Client: The target is the ChsH2 C-terminal OB-fold domain-containing protein from Betaproteobacteria.

Target sequence: MYVAPYPLWSPEPDAGLLASRAADTGELIFPAFPDASPLAARHAPVALPSIGEVYSFTVIHPTAKSGLAPYALGYVDLPGPVRIFGRLQGKARPAIGERYRAVPDEQFGYVFEAVEGASA

Starting minibinder: GEEEKEEEEEVEKEEIKITKEEALELFKEVAKDYEEFDEDALLLLAGFLGAFAIQFPGELGQKAQELAQILARRTRKKDKKKKHEITITFID

Consultant: All structures and outcomes here are model predictions, so experiments might show something different.

Client: The first candidate changes the binder's Q to E at position 69, in helix 3, and F to W at position 90, in strand 2. How does it fare?

Consultant: Predicted binding is sharply reduced, with no reliable pose. Q69 hydrogen-bonds to the backbone of target R83 and F85, while F90 rests against target I60 and P62. Added charge or extra bulk could be responsible.

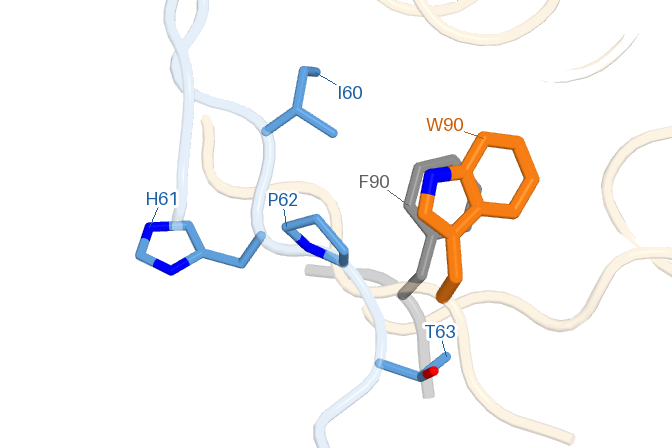
F to W at position 90 near target I60, H61 and P62, with the old side chain gray, the new one orange and target residues blue. Throughout, dashed lines are the polar contacts of just the one model drawn; only those that persist from model to model count as bonds in the text.

Client: What about Q to A at position 65, in helix 3?

Consultant: The calculation disfavors it and gives no dependable pose. Glutamine touches target Y2 and hydrogen-bonds to Y110, which alanine's methyl group cannot do.

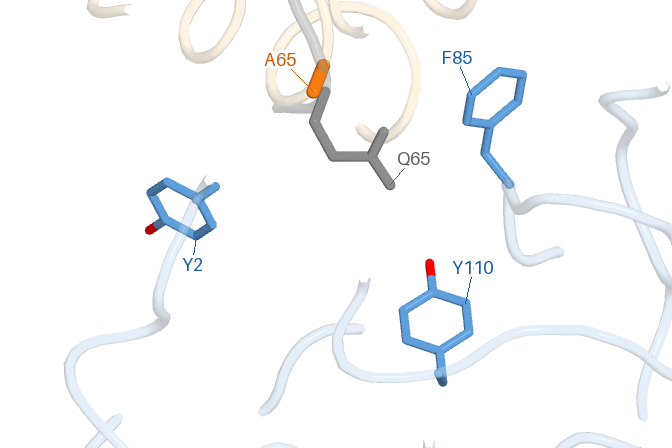
Q to A at position 65, with target Y2, F85 and Y110.

Client: Next are V to N at position 11 and I to P at position 91, both in loops, with T to V at position 89 in strand 2.

Consultant: Predicted affinity is lower, and the pose is uncertain. Originally V11 meets target I96, T89 meets H61, and I91 grazes T63. Polar asparagine may suit I96 poorly, but the effects cannot be separated.

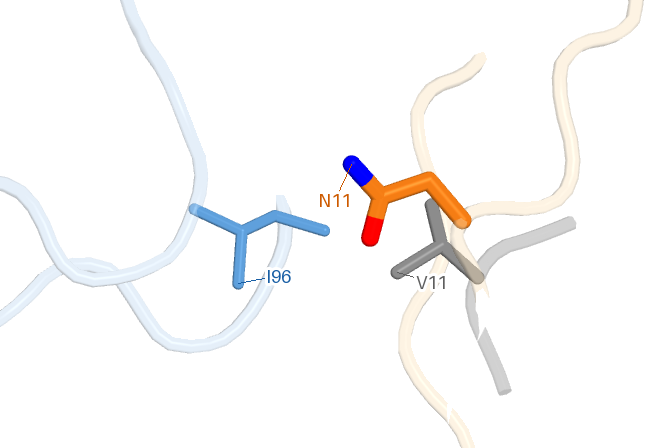
V to N at position 11, beside target I96.

Client: And F to W at position 90 alone?

Consultant: It is far inferior by the score, so this replacement is damaging by itself. Without a trustworthy pose, I can only infer that the larger ring fits badly against target I60 and P62, perhaps disturbing the backbone pairing with H61.

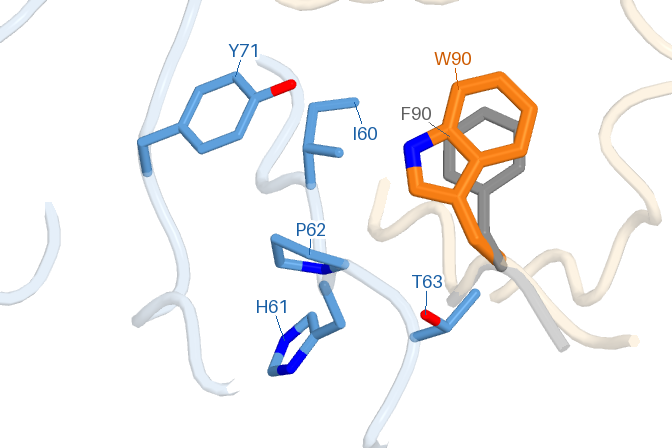
F to W at position 90, with target I60, H61, P62 and Y71.

Client: Consider K to E at loop position 83, plus H to N at position 84 and I to A at position 88 in strand 2.

Consultant: Predicted binding is greatly reduced, and no convincing pose emerges. K83 lies against target Y55 and I96, H84 pairs with F57 through the backbone, and I88 covers T58 and I60. Alanine would give up much of that cover, though the charge reversal may also matter.

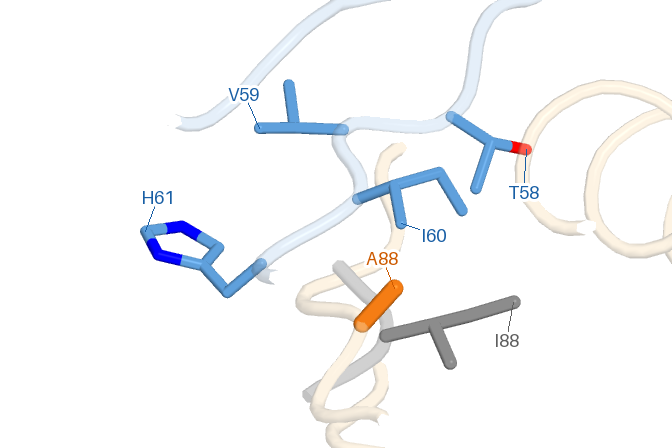
I to A at position 88, overlaid on the earlier design's pose, with target T58 through H61.

Client: How about E to Q at position 85, in strand 2, I to Q at position 88 and I to L at position 91?

Consultant: This candidate is disfavored by the calculation, its placement unresolved. Neutralizing E85 would remove a salt bridge with target R93, and Q88 would bring a polar group toward hydrophobic I60. Either could contribute.

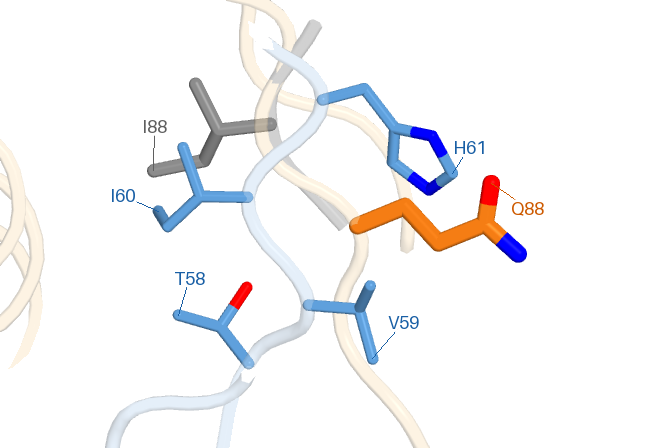
I to Q at position 88, with target T58 through H61.

Client: What does A to T at position 46, in helix 2, do?

Consultant: Predicted binding is improved, making this the reference. Alanine merely touches target Y75; threonine also hydrogen-bonds to it and reaches F85. Its hydroxyl and methyl apparently suit this aromatic patch, outweighing the lost bond from the binder's A68 backbone to Y75.

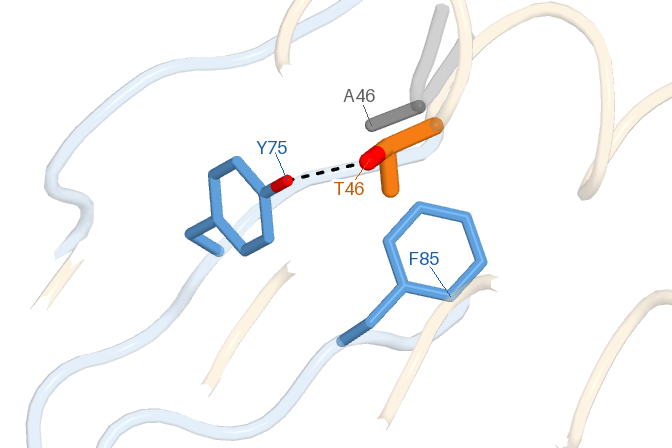
A to T at position 46, with target Y75 and F85.

Client: Now take Q to I at position 69 and K to V at loop position 81.

Consultant: Predicted affinity is lower than the reference's. Isoleucine contacts target F30 and F85 but cannot make glutamine's hydrogen bonds to the R83 and F85 backbone. That may cost more than V81 gains through a backbone bond to target Y55.

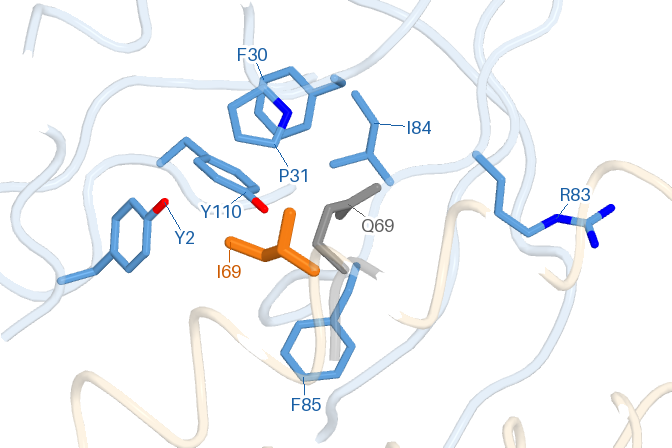
Q to I at position 69, with target F30, R83 and F85.

Client: And G to P at position 47, in helix 2, with R to Q at loop position 76?

Consultant: The calculation favors the pair, which joins T46 in the reference. Proline's ring settles against target T58 and F85, which glycine only brushes. Q76 keeps arginine's contact with target R83, adds V82 and hydrogen-bonds to the P81 backbone. Better filling and less positive charge beside R83 are both plausible reasons.

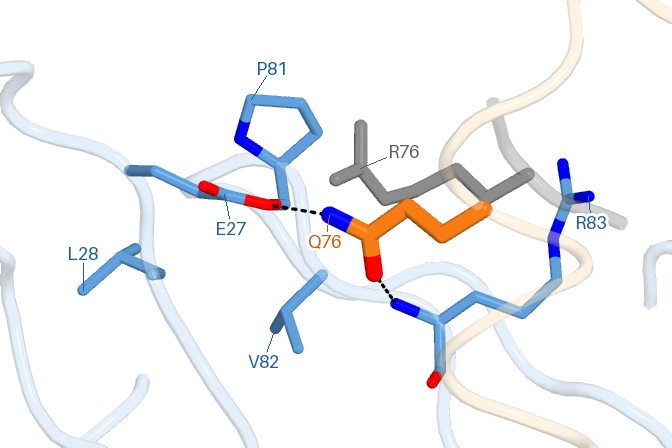
R to Q at position 76, with target P81, V82 and R83.

Client: In that same loop, what of K to P at position 78 and D to R at position 79?

Consultant: This candidate is superior by the score, and both replacements carry forward. Neither old residue has a lasting target contact. P78 nestles against target P81, V82 and R83, while R79 only skims Y55 and R83. The binder's Q76 gains backbone pairing with R83, suggesting that proline may steady the loop.

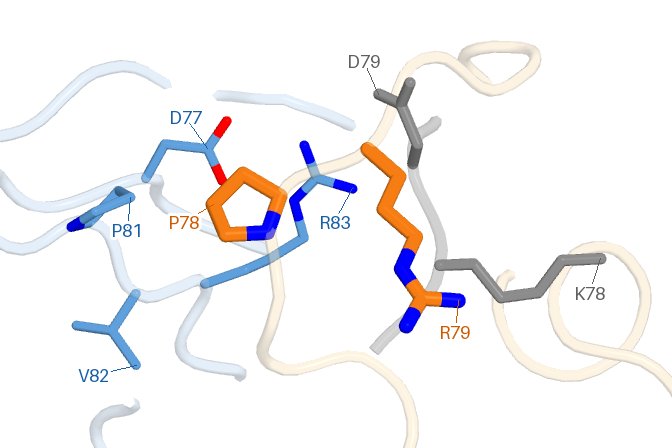
K to P at position 78 and D to R at position 79, with the old binder overlaid on the new pose, near target P81, V82 and R83.

Client: Suppose we make G to A at position 50 in helix 2, K to M at position 81 and H to K at position 84.

Consultant: Predicted affinity is higher, so all three enter the reference. A50 adds a methyl against target F85, and M81 adds side-chain contact with Y55. K84 keeps histidine's backbone bonds to target S56 and F57. The extra nonpolar contact is a likely explanation, though no replacement is isolated.

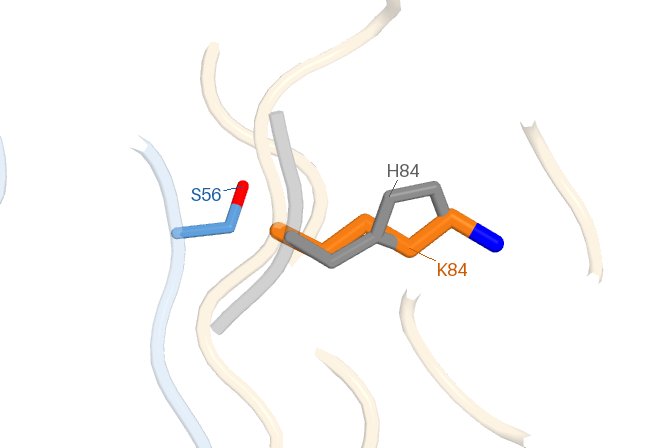
H to K at position 84, beside target S56.

Client: What happens with I to G at position 54, in helix 2, and I to L at position 88?

Consultant: Predicted binding is essentially unchanged, and the reference stays. G54 loses target Y71; L88 loses T58 but retains I60 and the strand pairing. New contacts from the binder's Q55 to target P62 and T63 may compensate.

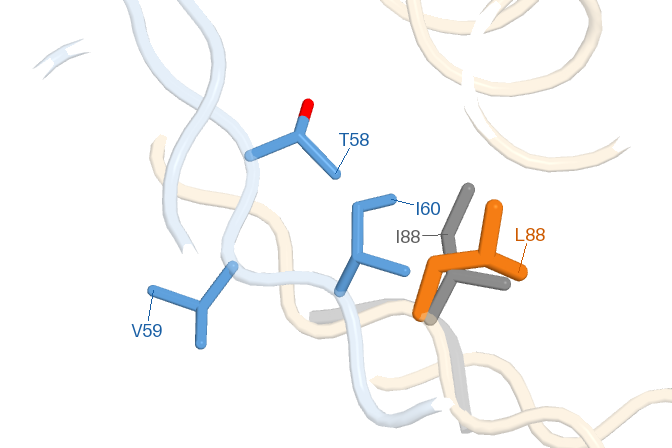
I to L at position 88, with target T58, V59 and I60.

Client: Take T to I at position 46, R to V at position 73 in helix 3, and Q to W at position 76.

Consultant: The result is inferior by the score. I46 touches target Y75 and F85 but lacks the hydrogen bond. W76 reaches target I29 while giving up V82 and a bond that Q76 now makes to the F30 backbone. R73 has little contact to lose, so the missing polar bonds are likelier causes.

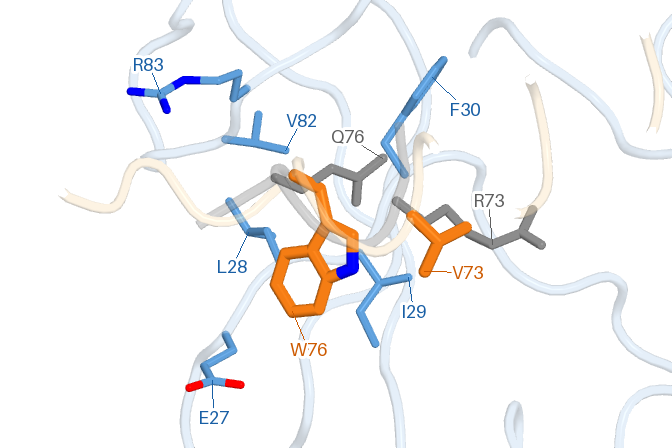
Q to W at position 76 and R to V at position 73, with target I29, F30, V82 and R83.

Client: And T to Q at position 46, I to L at position 88 and D to Q at loop position 92?

Consultant: Predicted binding is reduced. Although polar, Q46 also misses the hydrogen bond to target Y75, perhaps because it is too long. Q92 loses target K65, whose charge complements aspartate, and scarcely reaches T63. L88 again loses T58, but it also appears in the neutral candidate, so I suspect the other two.

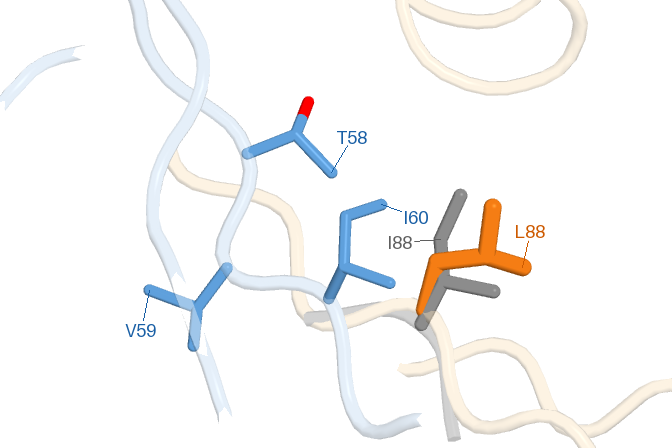
I to L at position 88, with target T58, V59 and I60.

Client: What about V to A at position 11, A to R at position 51 in helix 2, and F to Y at position 90?

Consultant: The calculation strongly disfavors them and finds no credible pose. A51 and F90 both lie against target I60, where a long charged chain or an added hydroxyl may fit poorly. A11 would also offer target I96 less surface.

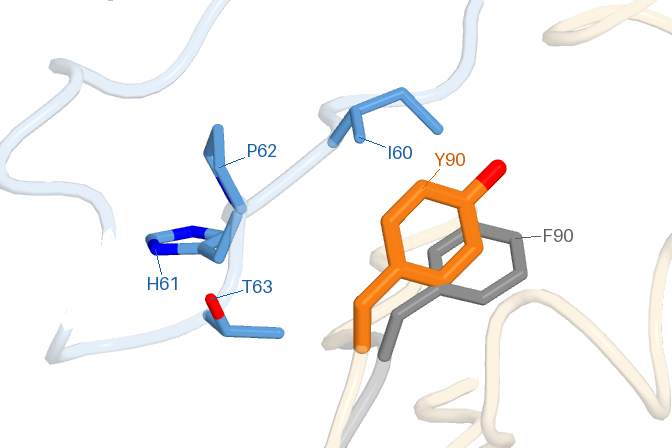
F to Y at position 90, with target I60, H61 and P62.

Client: How do P to R at position 47 and I to F at position 54 compare?

Consultant: Predicted affinity is much lower. R47 keeps proline's partners and adds hydrogen bonds to target S56, T58 and the F57 backbone, while F54 adds L68 to Y71. Those gains do not explain the drop. Burying arginine's charge may be costly, and the binder's L42 and K84 lose backbone bonds to target Y75 and S56.

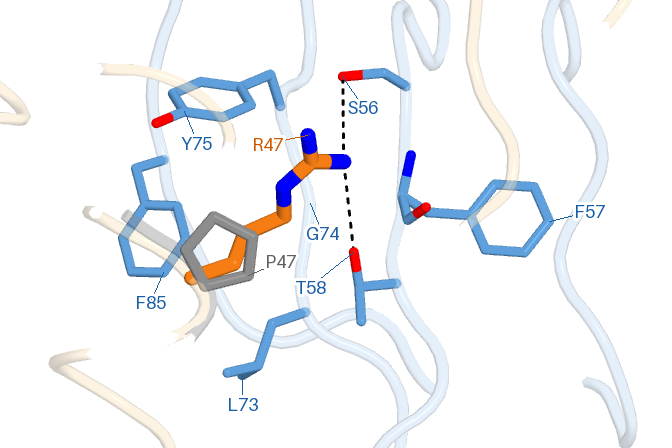
P to R at position 47, with target S56, F57, T58, L73, Y75 and F85.

Client: Which design is best overall, and what does this target want?

Consultant: The reference carrying T46, P47, A50, Q76, P78, R79, M81 and K84 is far superior to the start by the score, with a confidently modelled interface.

Final sequence: GEEEKEEEEEVEKEEIKITKEEALELFKEVAKDYEEFDEDALLLLTPFLAAFAIQFPGELGQKAQELAQILARRTQKPRKMKKKEITITFID

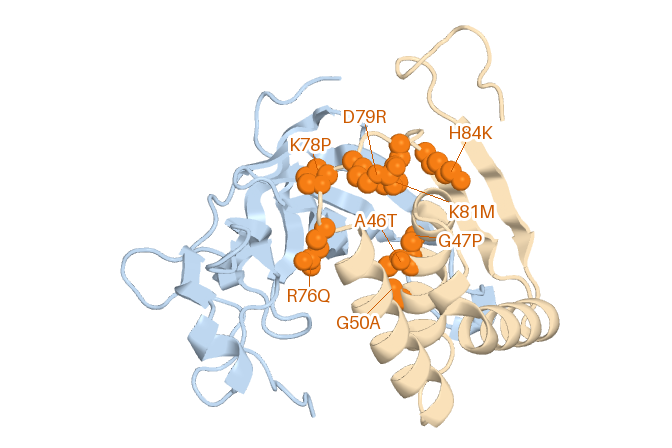
The final complex, with the target pale blue, the binder pale orange and side chains differing from the start as orange spheres.

The predictions favor a binder strand, positions 84 to 90, pairing with target F57, V59 and H61. It works best with phenylalanine at 90 and a branched hydrophobic residue at 88, and keeps acidic E85 and D92 near target R93 and K65.

In helix 2, they favor compact side chains: threonine at 46 to bond with target Y75, proline at 47 and alanine at 50 against F85, and alanine at 51 beside I60. The binder's loop does well with Q76 and P78 along target P81 to R83, and M81 against Y55.

They argue against tryptophan at 90 and, less certainly because these come in combinations, tyrosine there, arginine at 47 or 51, alanine or glutamine at 88, and giving up the hydrogen bonds at 46 and 76.